Nanobody variants against a bacterial DUF7723 domain-containing protein

Target, the DUF7723 domain-containing protein: MPDIKSIADGADIIVNGYAFTRKDDCIHVLNLNSPDKAVVFSLDGEVLETTMDDIELSIASRYLKQNLKFMED

Starting nanobody, numbered sequentially along the chain: QWQLVESGGGLVQAGGSLRLSCTASGFPIRGAGVGWYRQTAGNEREWVAFISVFSFKYYADSVKGRFTISRDNAKNTVYLQMNSLKPEDTAVYYCAAFSGSSDDESWGQGTPVTVSS

The predicted pose of the binder on its target:
């Protein structure tokens, strides 16, 4: 079985199985339990690209809003 | 139904380079996250690199700066460019694809890499 959890070592923040990584002007969110599910947010929190459905997007967006300050510095 | 085939492994001297390929058939690689893993005899598989559906790239600390993962969706292929190879990189290399509709992981048969000093 592949060990997806080791990917977490490359992320900026891990929240409840989601890895958040800032690159340039975007924040990439990866579902570590379903690694085909990802979203790219702008720094303002707008969805730029996604493979998540609306429910999962709502969850990822909530975690982003709660944790964005920790990623800006 | 769907398969992954690794290729590009071989024997190389330390400091050399190899490019591994992971080609998907039966499904589009563009919709999958893809990871590279390696395994030495008597050990568990070790994660090496991952590329997300949006081409964000992640690397194990042991390979950062030396290995590069990339995808070419037109060729349905993910690559692992391995530079500055060391004897400790000797292993069988496997790719795995993660798509949302199936068993969530598919493994290739592996491609062996030997780095001699």
């Amino acid at each position: 079985m592949p060990d997806i959890k080791s990917i977490a070592d490359g992320a900026d923040i891990i929240v409840n199985g989601y890895a958040f990584t800032r690159k340039d002007d975007c924040i990439h969110v990866l579902n570590l339990n379903s690694p085909d599910k990802a979203v790219v947010f702008s720094l303002d929190g707008e969805v730029l690209e996604t493979t998540m459905d609306d429910i999962e997007l709502s969850i990822a967006s909530r975690y982003l809003k709660q944790n964005l300050k920790f990623m800006e510095d | 139904q769907w398969q992954l085939v690794e290729s590009g492994g071989g024997l190389v001297q330390a400091g050399g380079s190899l490019r591994l390929s992971c080609t998907a058939s039966g499904f589009p690689i563009r919709g999958a996250g893809v990871g590279w893993y390696r395994q030495t005899a008597g050990n568990e598989r070790e994660w090496v690199a991952f590329i997300s559906v949006f081409s964000f790239k992640y690397y194990a600390d042991s390979v950062k700066g030396r290995f590069t993962i990339s995808r070419d969706n037109a060729k349905n292929t993910v690559y692992l460019q391995m530079n500055s190879l060391k004897p400790e990189d000797t292993a069988v290399y496997y790719c795995a694809a993660f798509s949302g509709s199936s068993d969530d992981e598919s493994w290739g048969q592996g491609t062996p890499v030997t780095v001699s000093s």

All structures and effects on binding described here are computed predictions, with no experimental confirmation.

1. F56D is predicted to weaken binding relative to the starting nanobody, which serves as the reference until a mutant improves on it. The binder's Phe56, in CDR2, rests against target Lys23 and His28, and with aspartate there the model cannot place the binder reliably. A carboxylate might seem a good partner for lysine, but the result suggests that this patch prefers nonpolar cover.

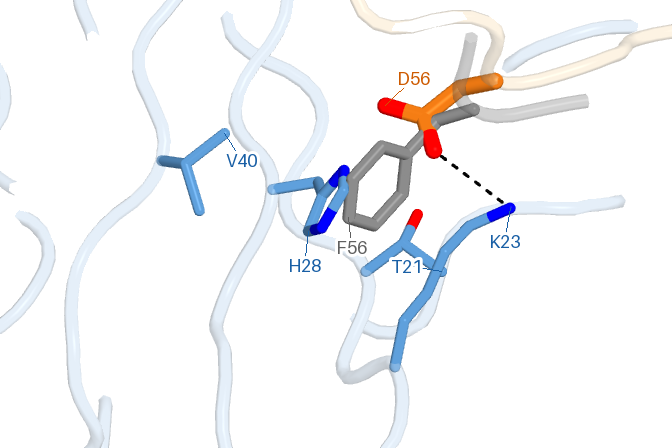
F56D beside target Thr21, Lys23, His28 and Val40, with the old side chain in gray, the new one in orange and target residues in blue. Throughout, dashed lines are the polar contacts of just the one model drawn; some don't hold up in repeat predictions, and the text doesn't count them.

2. The mutant combining G33Y and F56D is predicted to bind far less strongly than the reference. The binder's Gly33, in CDR1, only grazes target Pro35 and Asp36, and the double mutant has no dependable pose. Since it fares worse than F56D alone, the tyrosine appears to add harm, perhaps because there is no room for a ring.

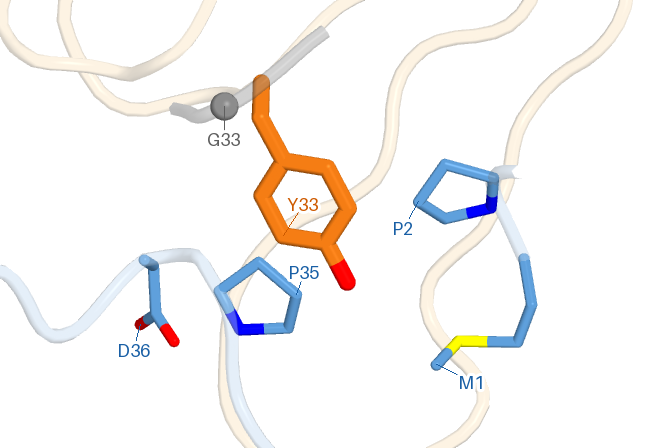
G33Y with target Met1, Pro2, Pro35 and Asp36.

3. The computed effect of F50L on binding is unfavorable. In the reference, Phe50 of CDR2 lies on a hydrophobic patch formed by target Ile7, Leu30 and Pro35, while the mutant's placement is uncertain. Leucine is also nonpolar, so the loss may reflect a need for the ring's breadth to span the patch.

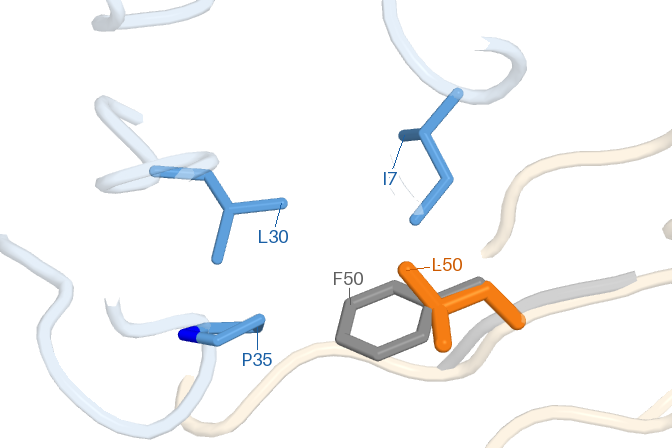
F50L overlaid on the reference pose, with target Ile7, Leu30 and Pro35.

4. Carrying Y58A and F98Y, the nanobody is expected to bind worse than the reference. Its Tyr58, in CDR2, contacts target Ile7, Gly10, His28 and Leu30 and hydrogen-bonds to Thr21 and His28. Its Phe98, in CDR3, meets target Pro2, Ile4 and Pro35. The edits trim one ring to a methyl and add a hydroxyl to the other, and no trustworthy complex results. Their separate costs are unknown.

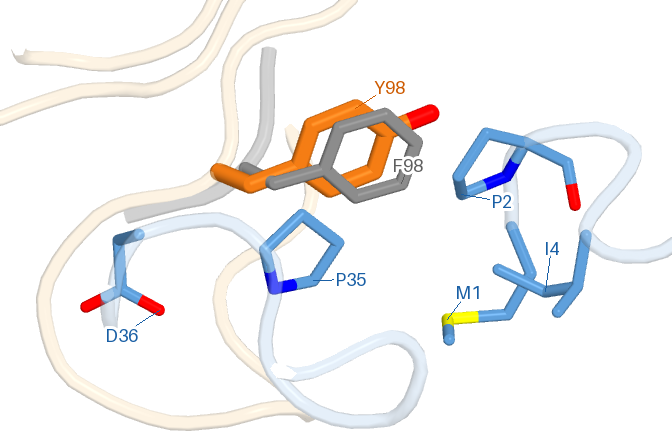
F98Y with target Pro2, Ile4 and Pro35 among its neighbors.

5. For the F54I mutant, the result is a large loss of predicted binding relative to the reference. The binder's Phe54, in CDR2, reaches across the target's strands, touching His28, Ala38, Val39, Val40, Glu49 and Thr50, along with the loop residue Thr51. With isoleucine, the model settles on no clear arrangement. A shorter, beta-branched side chain probably cannot cover this surface as a flat ring does.

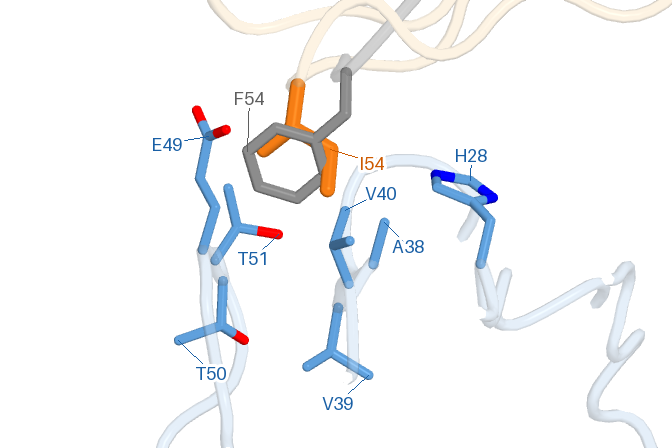
F54I with target His28, Ala38, Val39, Val40, Glu49, Thr50 and Thr51.

6. For Y58R with G100V, the model expects binding to fall sharply. Arginine puts a charge where the binder's Tyr58 meets target Ile7 and Leu30. Valine may distort CDR3 at Gly100, whose backbone hydrogen-bonds to target Asp36. The mutant cannot be positioned with confidence, and either edit or both could be responsible.

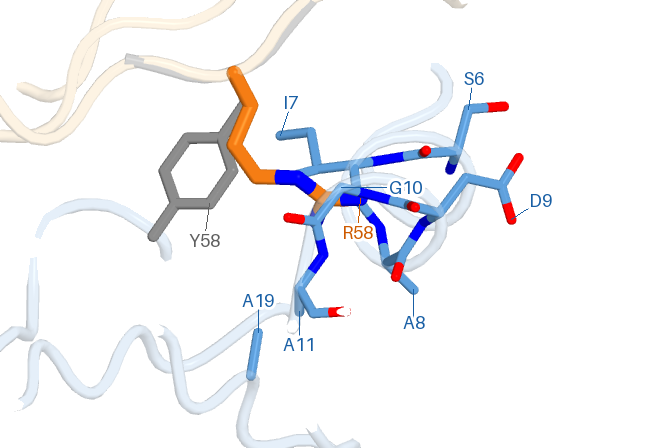
Y58R overlaid on the reference pose, with target residues Ser6 through Ala11 and Ala19.

7. The modelled consequence of V53K with F98L is greatly weakened binding. The binder's Val53, in CDR2, sits against target Asp36 and Thr51, and its Phe98 covers target Pro2, Ile4 and Pro35. Lysine could in principle pair with the aspartate, but there is no reliable pose to support that. Losing the compact valine, the ring or both may be the cause.

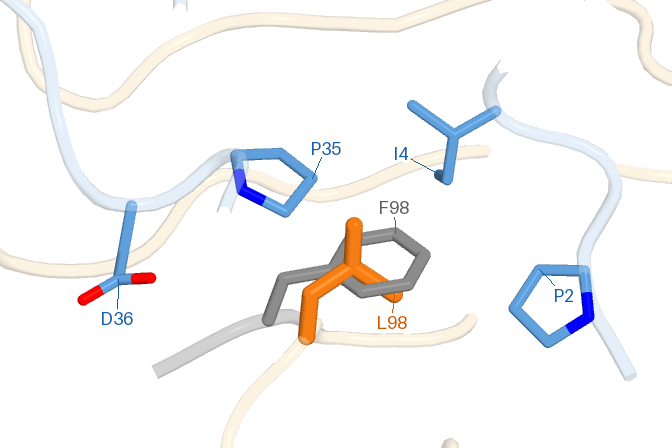
F98L overlaid on the reference pose, with target Pro2, Ile4, Pro35 and Asp36.

8. The S99D mutant is predicted to bind about as strongly as the reference. Serine and aspartate at this CDR3 position both just brush target Asp36, which may be why the like charge is tolerated. Elsewhere, the binder's Trp107 loses its contact with target Pro2 at no evident cost. The edit is not kept.

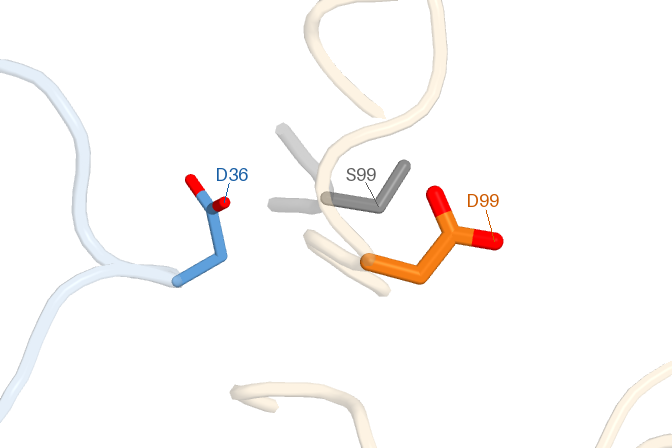
S99D beside target Asp36.

9. The computed effect of E105A on binding is favorable, and this mutant becomes the reference. The binder's Glu105, in CDR3, lies against target Met1 and Pro2, whereas alanine makes no lasting contact. Nearby, the backbone of binder Gly100 gains a hydrogen bond to target Ser34, and binder Ser102 settles against target Asn33 with a hydrogen bond between their backbones. Binder Phe54 loses contact with target His28, and binder Tyr58 loses its bond to target Thr21. Removing the glutamate may let CDR3 fit the target's loop more closely, outweighing these losses.

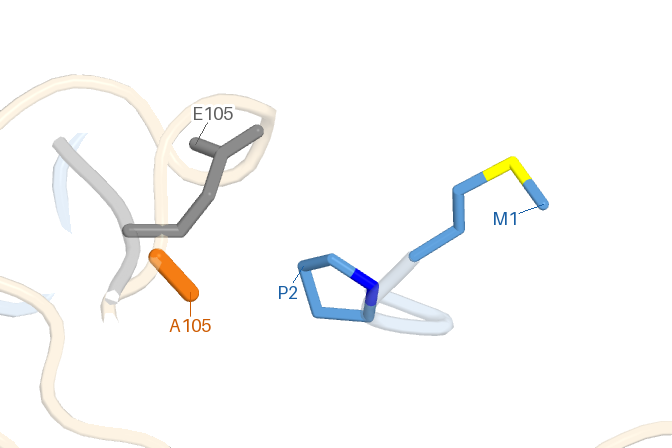
E105A with target Met1 and Pro2.

10. Carrying F56G and Y58L on top of E105A, the nanobody is expected to bind far worse than the reference. CDR2 gives up the ring on target Lys23 and His28 as well as the ring on target Ile7, His28 and Leu30, and no convincing pose remains. This mutant alone does not show which edit matters more.

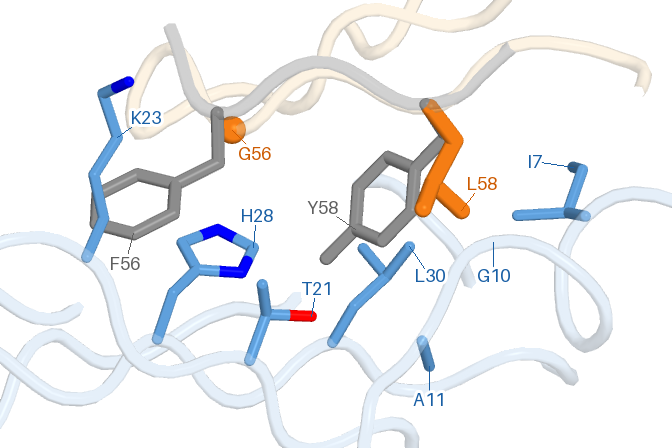
F56G and Y58L overlaid on the reference pose, near target Ile7, Gly10, Thr21, Lys23, His28 and Leu30.

11. For the Y58G mutant, the result is a large loss of predicted binding. Glycine has no side chain to replace the tyrosine's packing against target Ile7, His28 and Leu30 or its hydrogen bond to His28, and the binder's placement becomes uncertain. An unfilled space or a looser backbone could account for this.

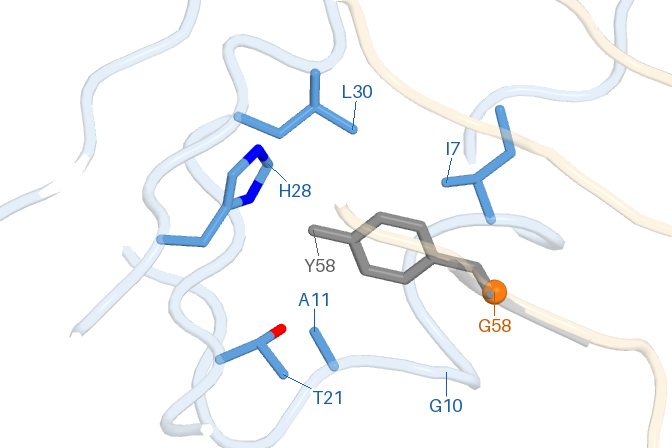
Y58G overlaid on the reference pose, near target Ile7, Gly10, His28 and Leu30.

12. For G31A, the model expects binding to hold. This CDR1 position is at the margin of the interface, skimming target Asp36 before and after the edit, so an added methyl seems to matter little. The binder's Phe56 loses contact with target Lys23, and the reference stays unchanged.

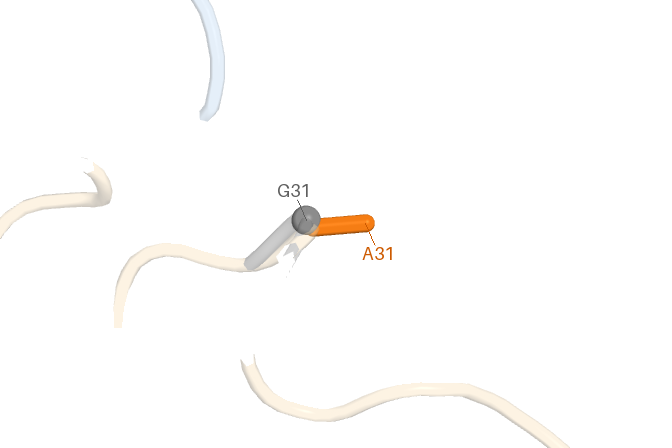
G31A, with no target residue close enough to be drawn.

13. The modelled consequence of Y58L alone is strengthened binding, and the edit joins E105A in the reference. Leucine trades the tyrosine's contacts with target Ile7, His28 and Leu30 for one with Gly10, in a target helix. Binder Trp47 now also reaches Gly10, and binder Phe56 reaches target Thr21. Meanwhile, binder Tyr37 leaves target Pro2, and binder Ser52 loses its hydrogen bond to target His28. The tyrosine's own hydrogen bond thus appears dispensable, although Y58G suggests that some bulk is needed. The comparison also points to F56G as the damaging edit in mutant 10.

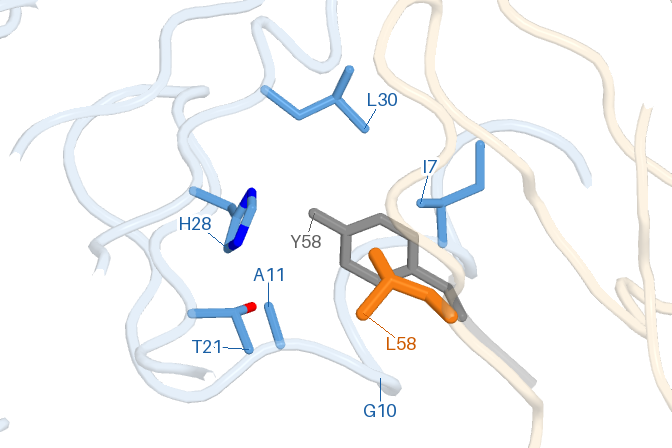
Y58L with target Ile7, Gly10, Ala11, Thr21, His28 and Leu30.

14. The mutant combining F56Q and G100H is predicted to bind far less strongly than the reference. Before the edits, binder Phe56 covers target Thr21, Lys23 and His28, and the backbone of binder Gly100 bonds to target Ser34. Afterward, no reliable complex emerges. A polar amide may cover the patch poorly and histidine may crowd the loop, but the effects cannot be separated.

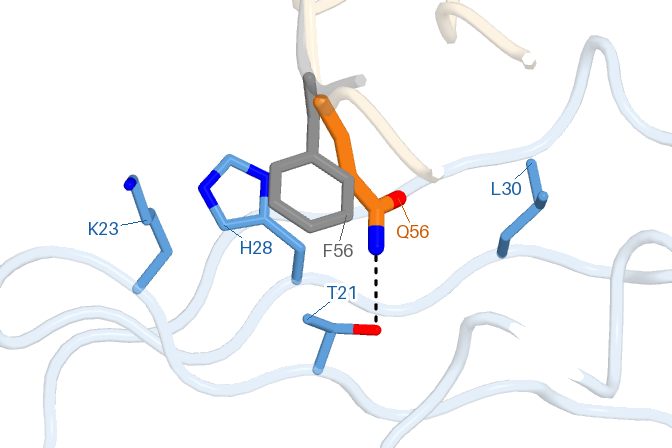
F56Q with target Thr21, Lys23, His28 and Leu30.

15. The computed effect of F56L with S99R on binding is favorable, and both edits enter the reference. Binder Leu56 keeps the contacts with target Thr21, Lys23 and His28, so a ring is not required there. Binder Arg99, like the serine, has only a glancing contact with target Asp36. Charge attraction is conceivable, although aspartate at position 99 carries no clear penalty in mutant 8. The contacts do not explain the gain, and neither edit can be credited alone.

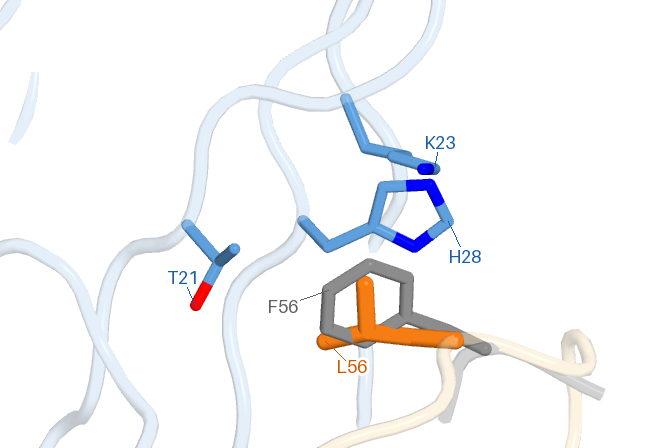
F56L with target Thr21, Lys23 and His28.

16. Carrying L56N, the nanobody is expected to bind far worse than the reference. Leucine lies against target Thr21, Lys23 and His28, while asparagine leaves the pose unresolved. The side chains are similar in size, so polarity is the likely problem, in agreement with F56D.

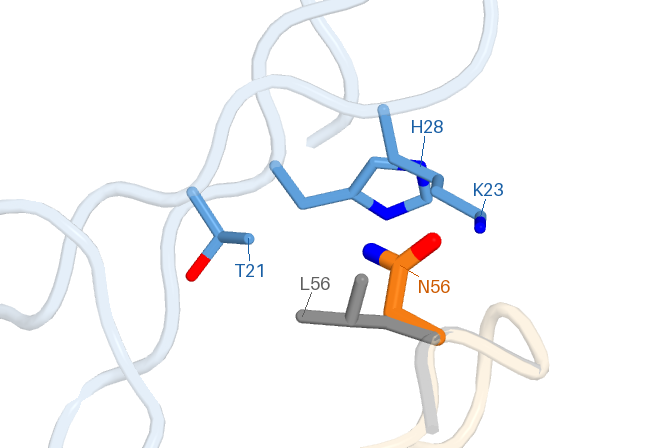
L56N overlaid on the reference pose, with target Thr21, Lys23 and His28.

The best design in the series is mutant 15, which carries F56L, Y58L, S99R and E105A. It has a confidently modelled interface and is predicted to bind far better than the starting nanobody.

Final sequence: QWQLVESGGGLVQAGGSLRLSCTASGFPIRGAGVGWYRQTAGNEREWVAFISVFSLKLYADSVKGRFTISRDNAKNTVYLQMNSLKPEDTAVYYCAAFRGSSDDASWGQGTPVTVSS

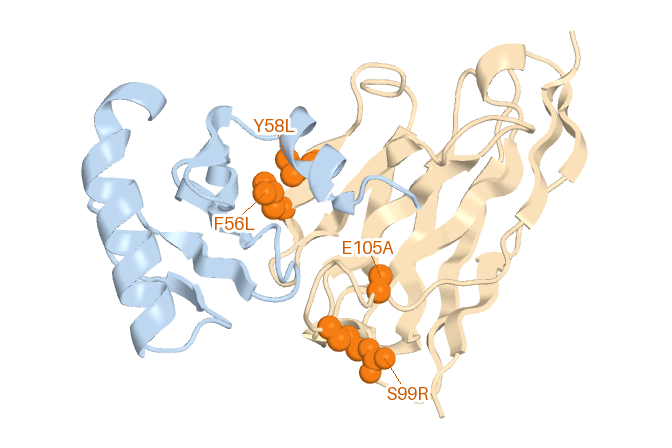
The final complex, with the target in pale blue, the binder in pale orange and the side chains that differ from the start as orange spheres.

Against this target, the predictions favor a largely nonpolar binding face built around CDR2. They favor phenylalanine at binder position 50, over target Ile7, Leu30 and Pro35, and especially at 54, over the strands around target Ala38, Val40 and Thr50. Position 56 suits a hydrophobic side chain, leucine or phenylalanine, against target Thr21, Lys23 and His28. Leucine is the best residue tried at 58, although it has no steady contact in the final model. Binder Val53 and Phe98 and the framework residues Tyr37, Arg45, Trp47 and Trp107 complete the face, though none is tested alone.

In CDR3, the predictions favor alanine over glutamate at 105, with Gly100 and Ser102 hydrogen-bonding to the target loop from Leu32 to Asp36. The marginal binder positions 31 and 99 tolerate the changes tried. The predictions argue against leucine at 50, isoleucine at 54, polar or acidic residues at 56, glycine at 56 or 58, and probably a bulky ring at 33.